# A minibinder for a cyanobacterial anti-sigma factor antagonist

How do you cover a greasy patch of protein without stranding the polar groups around it? That was the problem posed by our target, an anti-sigma factor antagonist from Cyanophyceae, whose largely helical site mixed leucines and valines with serines and charged side chains.

The target: MTLTLEHQVILFQPQGRIDLEGGIALSEQMAQVTPQNHQLWIIDLTQVDFMDSSGLVSLVTGLKSARQSGCRLVLCGVQPPVRLVLELTHLDSVFEIFSCYEDIL

The starting binder, 89 residues long: SNELEKYLNELDELADEYIEILYSKDIDSEEKERRLEELKDRMLKIIDEIAEKYPEYADKIKEIVENTPDNAAAWAVIVVYYIKYIFYN

Co-folded model of the target and the binder:
Amino acid sequence: MTLTLEHQVILFQPQGRIDLEGGIALSEQMAQVTPQNHQLWIIDLTQVDFMDSSGLVSLVTGLKSARQSGCRLVLCGVQPPVRLVLELTHLDSVFEIFSCYEDIL
Amino acid sequence: SNELEKYLNELDELADEYIEILYSKDIDSEEKERRLEELKDRMLKIIDEIAEKYPEYADKIKEIVENTPDNAAAWAVIVVYYIKYIFYN
Repeated sequence: MTLTLEHQVILFQPQGRIDLEGGIALSEQMAQVTPQNHQLWIIDLTQVDFMDSSGLVSLVTGLKSARQSGCRLVLCGVQPPVRLVLELTHLDSVFEIFSCYEDIL
Repeated sequence: SNELEKYLNELDELADEYIEILYSKDIDSEEKERRLEELKDRMLKIIDEIAEKYPEYADKIKEIVENTPDNAAAWAVIVVYYIKYIFYN
């Protein structure tokens, strides 16, 4: 029997710019979560209108933390400026990406 | 294999150090740049060894390394995690 519980979902909703400062802030938010096996981590990028390579580190750091703890990390709501960054760095093939939050659940 | 796992573990440790230095608020910009460049050089040596030992993946490895700009702040994260992706997906 597989148990899928709503409280096994951790949602991060950064806003605005994920540059060096925004990336550090997102990483700090993710570090406050105690990872538990089978959790689903969602980074909802709907309200993010800028990302550079310094901010991108936060997404990969989160992915590493999630995988080390048996958690799944997904992205959703990726806007055009951020989509370009992911495509240029080839990370669009590494991350699991959904159109919106509702498509994940 | 044990040998591939040793290479990937070494890269993982270097990438972790790279991330720690990149995101540090306590290291001055010139020292940060120097340390990140040293870590990049060490990672590239290991990546070259992987490409020699696993020639069936060498073209993919070369592609991601060459397509990632040398001055990208996230260089290690992009390159190392994509290399791991090649071998685990």

Nothing here was measured; structures and binding effects alike were computational predictions. The starting binder had no reliable placement on the target. Each candidate was built on the best design so far, the baseline, and compared with it. All swaps were in the binder.

## Helix 1 and its neighbours

We began with D16E/Y23H/V77E, two swaps in helix 1 and one in helix 4. According to the structural model, they decreased binding. Neither version docked convincingly, so no contact explained the drop.

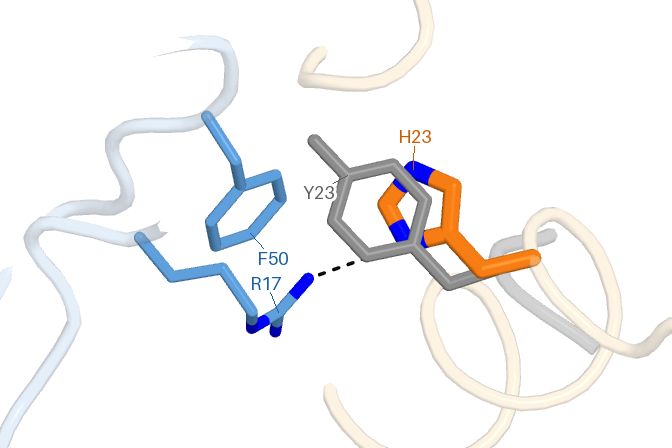
Y23H near target R17 and F50, with the old binder overlaid on the new pose; in close-ups, old side chains are gray, new ones orange and target residues blue. These views use one predicted model apiece and draw its polar contacts as dashes; the description keeps to bonds found in a majority of the models.

With Y23R alone, predicted affinity diminished. A flexible cation replaced an aromatic ring, and the placement remained uncertain.

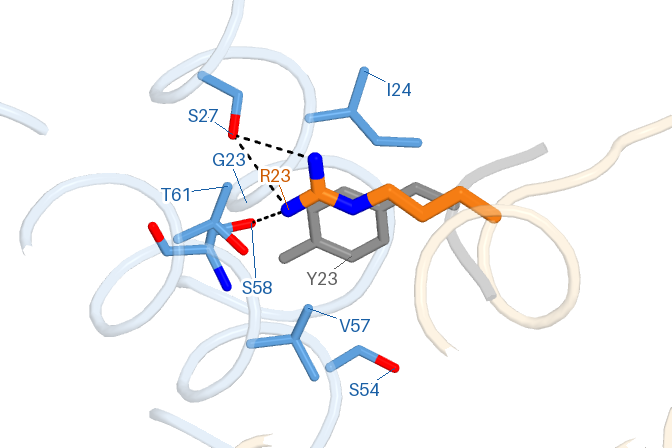
Y23R near target I24, S27 and V57.

The D16S/K25I/Y82Q candidate's modelled affinity sank below the baseline. It removed charges from helix 1 and the following loop, and a ring from helix 4, without yielding a dependable complex.

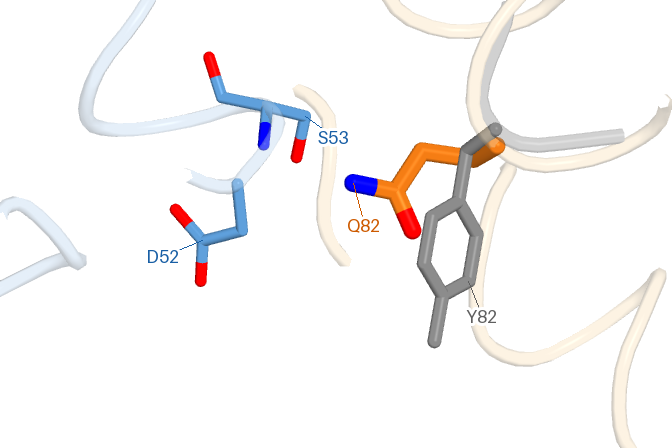
Y82Q near target D52 and S53, with the old binder overlaid on the new pose.

Y23F decreased binding in the model. Only a hydroxyl had gone, and there were no trustworthy contacts to tell us why that mattered.

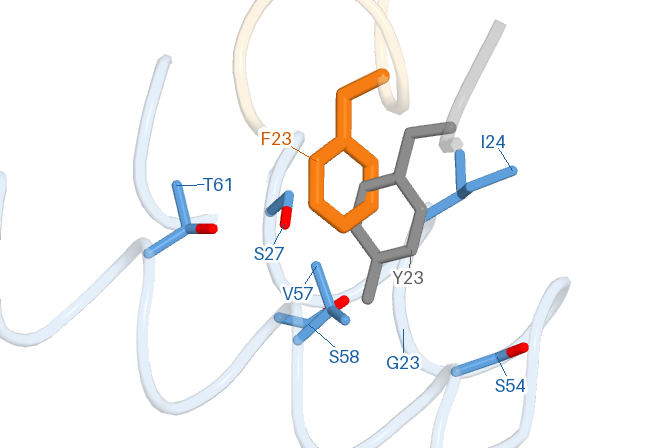
Y23F near target G23, I24 and V57.

For Y23F/Y81A, computed affinity also fell. Removing a helix 4 ring as well left the docking unresolved, and the starting design remained our baseline.

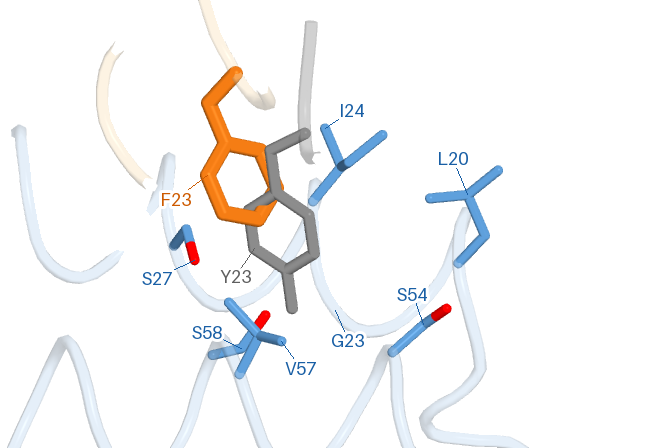
Y23F near target L20, I24 and V57.

## Helix 4 and the loop before it

The K32R/N71L/Y82W/K84E candidate's predicted affinity rose above the baseline, and now we had a credible complex. In the loop, L71 rested against target S53 and hydrogen-bonded to it through its backbone. On helix 4, W82 lay against target H90, L91 and V94, while E84 formed a salt bridge with target K64. R32, in helix 2, made no lasting contact. A broad ring and a complementary charge plausibly suited this surface, though no single swap could take the credit. All four were kept.

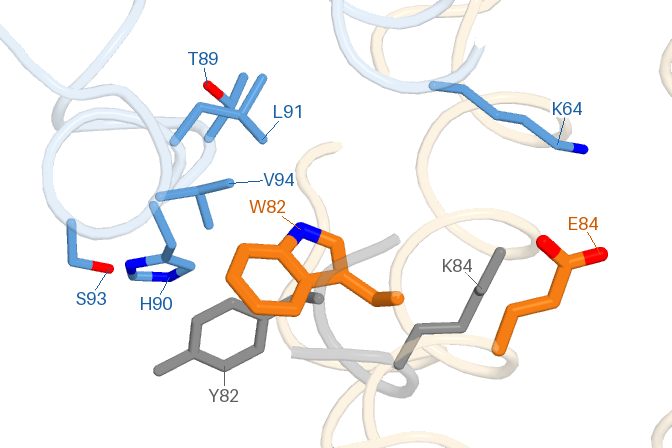
Y82W/K84E with target K64, H90, L91 and V94.

According to the model, L22E/R32A/A74G weakened binding. Helix 1's L22 had nestled against target L20 and V57, and helix 4's A74 against S53. Afterwards the docking became uncertain. Perhaps a carboxylate was unwelcome on that greasy patch, or glycine loosened the helix.

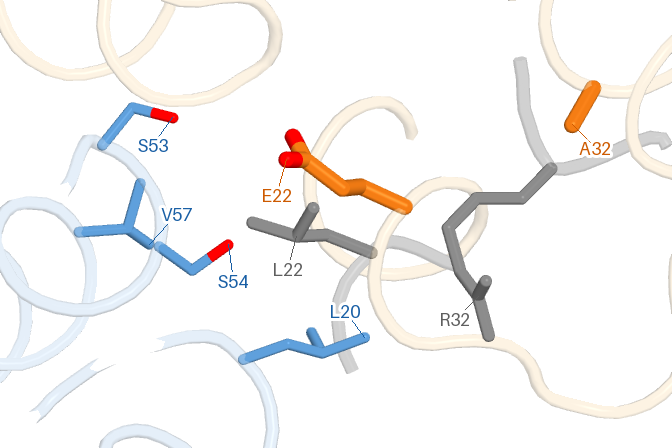
L22E/R32A with target L20, S53, S54 and V57.

With L22G/R32E/L71I/A74M, predicted affinity again diminished, and no reliable placement survived. Both this candidate and the previous one gave up L22, consistent with a need for nonpolar bulk there, but both also changed positions 32 and 74.

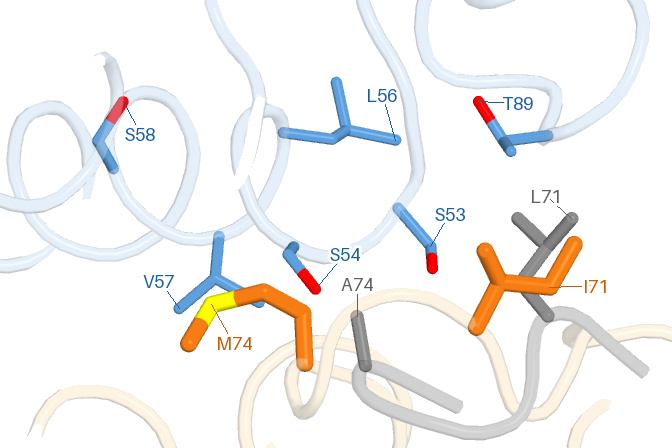
A74M/L71I near target S53, S54 and V57, with the variant overlaid on the earlier pose.

The I19V/L71K candidate was predicted to bind more tightly than the baseline. In helix 1, the smaller V19 still touched target V57 and T61, while K71 let go of S53. Binder A73 took up a backbone hydrogen bond to S53 and leaned on S54, and V77 reached target V60, although P69 lost target L88. The gain may have come from this resettling. Both swaps carried forward.

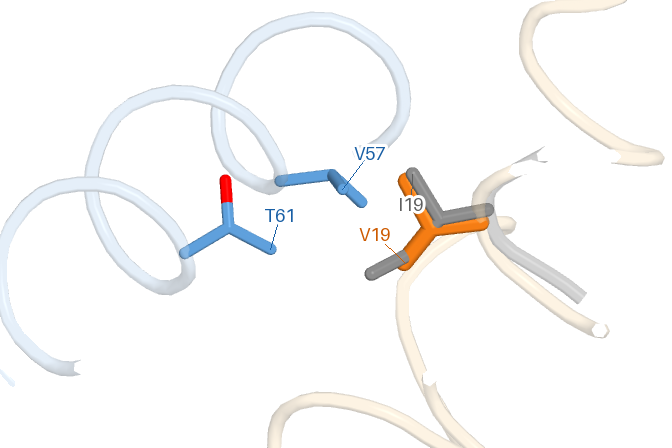
I19V with target V57 and T61.

## Around the target's serines

In the model, Y23F/A72S/A74N greatly increased binding. Y23 had hydrogen-bonded to the target backbone at S54 and S58. F23 gave up those bonds, but kept its packing against L20, G23, I24, S27 and V57 and added S58. Two alanines at S53 became polar partners: S72, in the loop, hydrogen-bonded to it, and N74 bonded to both S53 and S54 while touching V57.

The binder also shifted, losing A73's contacts and bringing K60 and E63 of helix 3 onto target H90. Remember that Y23F alone had fared worse in the starting design. Pairing the serine hydroxyls seemed a likely benefit here, but we could credit only the trio, which became the baseline.

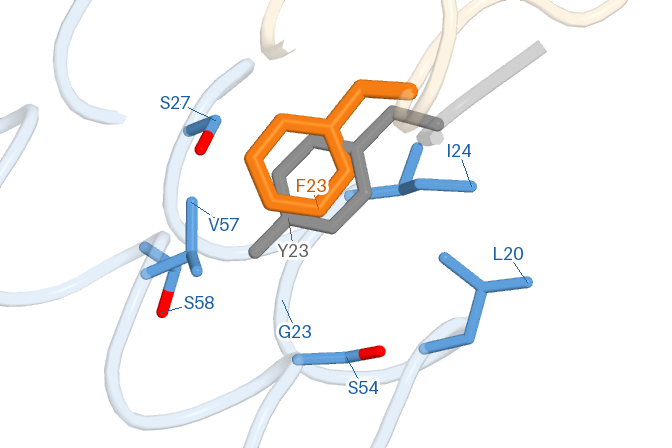
Y23F with target L20, G23, I24, S27, S54, V57 and S58.

## Helices 3 and 4 and their connecting loop

For N67L/N74H/Y81A/W82Y, predicted affinity dropped sharply. Binder N67, in helix 3, had touched target L88; N74 had paired with the serines; Y81 had covered V60, T61 and K64; and W82 had grazed H90 and V94. With all four changed, the complex was no longer well defined, perhaps because polar and nonpolar anchors went together.

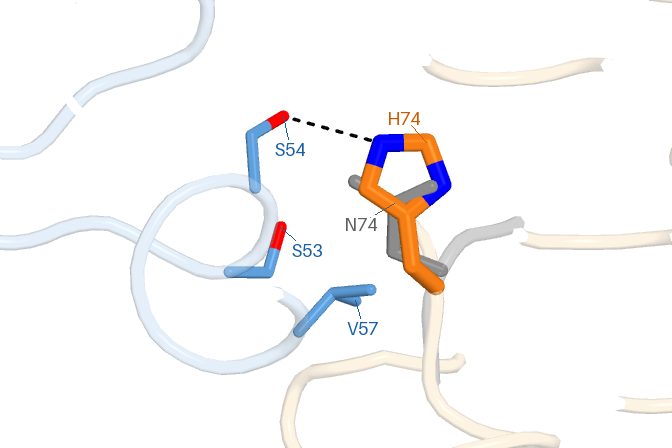
N74H near target S53, S54 and V57.

The V19L/E63N/Y81F candidate's computed affinity sank far below the baseline. L19 still touched target T61, but the shorter, neutral N63 lost the hydrogen bond to H90. F81, lacking the hydroxyl, kept target V60 but traded T61 and K64 for L63, L91 and V94. Binder N67 picked up H90, while K60 lost it and F23 lost G23 and V57. Reaching more greasy residues apparently did not compensate.

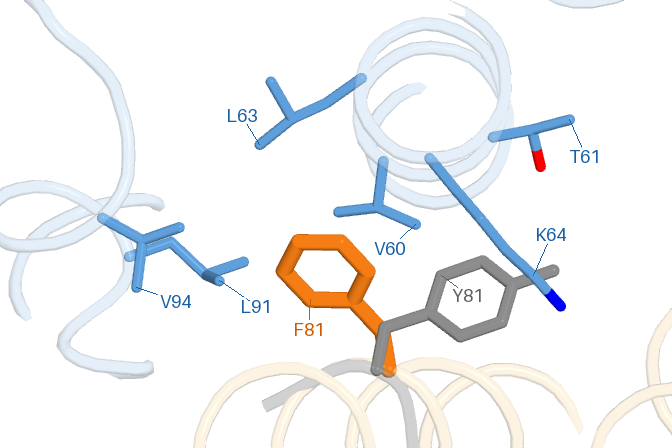
Y81F with target V60, T61, L63, K64, L91 and V94.

According to the model, N67L/D70H/Y81A/W82L greatly decreased binding. In the loop, D70 had hydrogen-bonded to both the side chain and backbone of target S53; H70 held neither. L67 only brushed L88 and H90, A81 scarcely reached L91 and V94, and L82 lost contact as the binder shifted. Shrinking both rings probably left the nonpolar surface poorly covered.

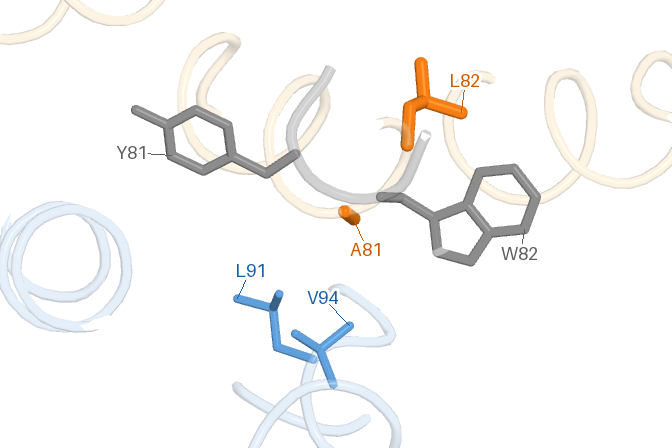
Y81A/W82L near target L91 and V94, with the old binder overlaid on the new pose.

With E63Q/P69N, computed affinity diminished. Q63 preserved the hydrogen bond to target H90. However, P69 had sat against target D52, L56 and V85, and N69 made no lasting contact, while D70 lost its bond to the S53 backbone. I would suspect the proline, whose ring both packs and stiffens a loop, although it was never swapped alone.

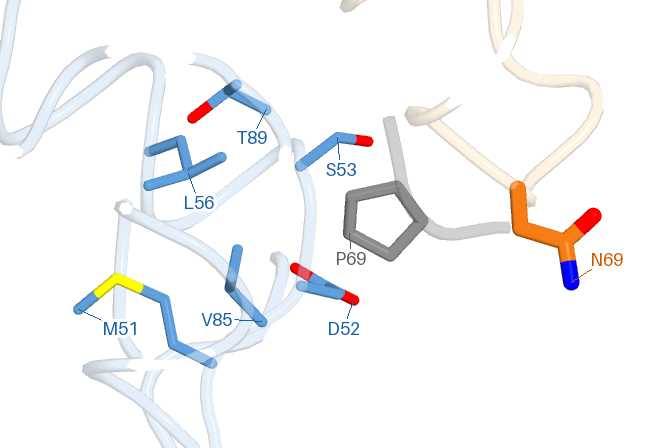
P69N near target D52, S53, L56 and V85.

The Y85H candidate's expected affinity rose above the baseline. Near the end of helix 4, tyrosine had rested on target V94. Histidine kept that contact and added a hydrogen bond to target R67, plausibly because an unprotonated ring nitrogen can accept one from arginine. This single swap earned its own credit and was kept.

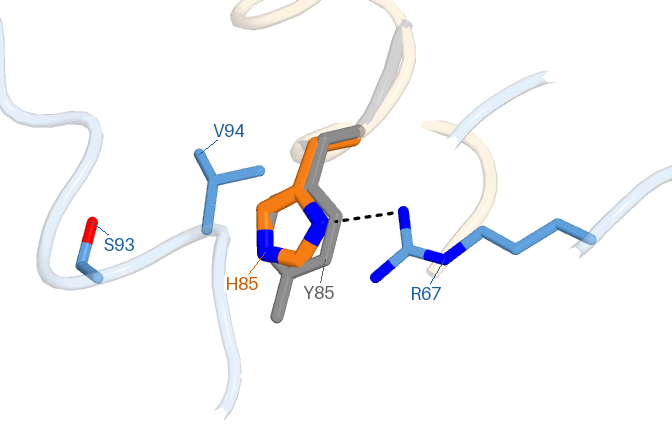
Y85H with target R67, S93 and V94.

The model had E63N/P69W/D70L/N89W weakening binding severely. Positions 63, 69 and 70 all disengaged from the target, giving up H90, the L56 patch and S53, while K60 and N67 lost their contacts too. W89, at the binder's tail, settled against target R67, and W75 gained S53, L56 and T89. Added bulk apparently could not replace a fitted loop.

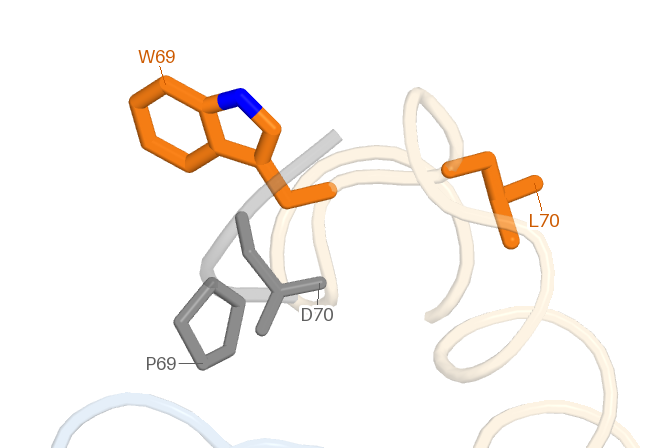
P69W/D70L, with the old binder overlaid on the new pose and no target residue close enough to draw.

For D70H alone, predicted affinity fell steeply. D70 sat near the target's like-charged D52, so you might have expected relief. But histidine lost both bonds to S53, P69 came away from D52 and L56, and N67 lost its hydrogen bond to the L88 backbone. The aspartate seemed to hold this whole stretch in place, outweighing any repulsion.

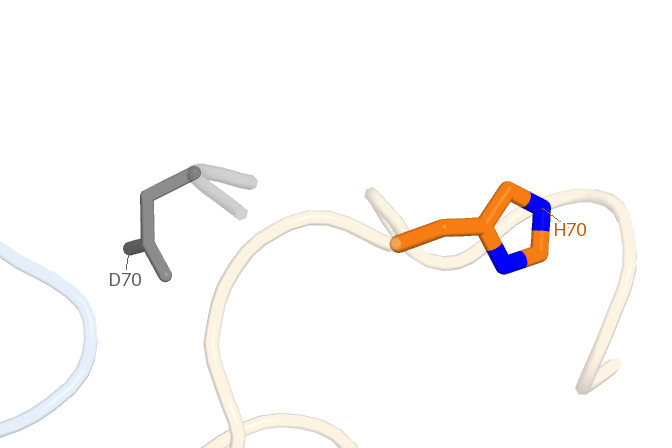
D70H, with the old binder overlaid on the new pose and no target residue close enough to draw.

## The interface as a whole

The best design was the Y85H candidate, which carried I19V/Y23F/K32R/N71K/A72S/A74N/Y82W/K84E/Y85H. It had a confidently modelled interface and was predicted to bind far better than the start.

Its sequence: SNELEKYLNELDELADEYVEILFSKDIDSEERERRLEELKDRMLKIIDEIAEKYPEYADKIKEIVENTPDKSANWAVIVVYWIEHIFYN

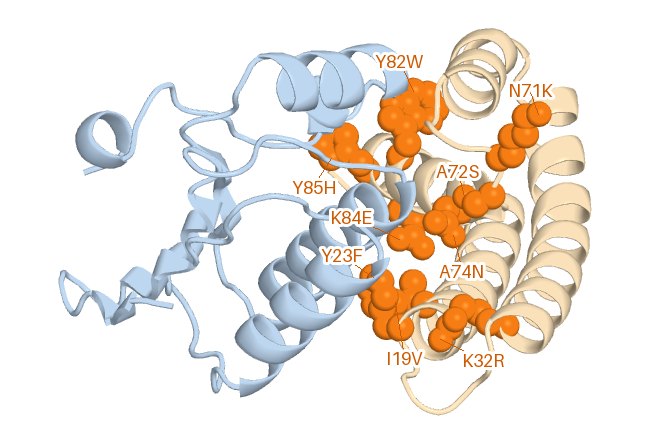
The final complex, with the target pale blue, the binder pale orange and side chains that differ from the start as orange spheres.

So what did this target want? The predictions favored nonpolar side chains over its greasy surface: binder L22 and F23 on L20 and V57, V77 on V57, and I78 on L56 and L91. They favored aromatic rings on helix 4, with Y81 across target V60, T61 and K64, and W82 against H90.

Around that packing, they favored compact hydrogen-bonding partners, D70, S72 and N74, for the target's S53 and S54, with P69 alongside. Binder E63 paired with H90, N67 with the L88 backbone and H85 with R67. Charges met their opposites, too: binder D12 and D16 faced K64 in the final model, and K25 faced E28.

The predictions disfavored charging or removing the side chain at position 22, shortening E63, replacing P69 and altering Y81, though those swaps always came with others. The clearest warning was against giving up D70's hydrogen bonds, even with a like charge nearby.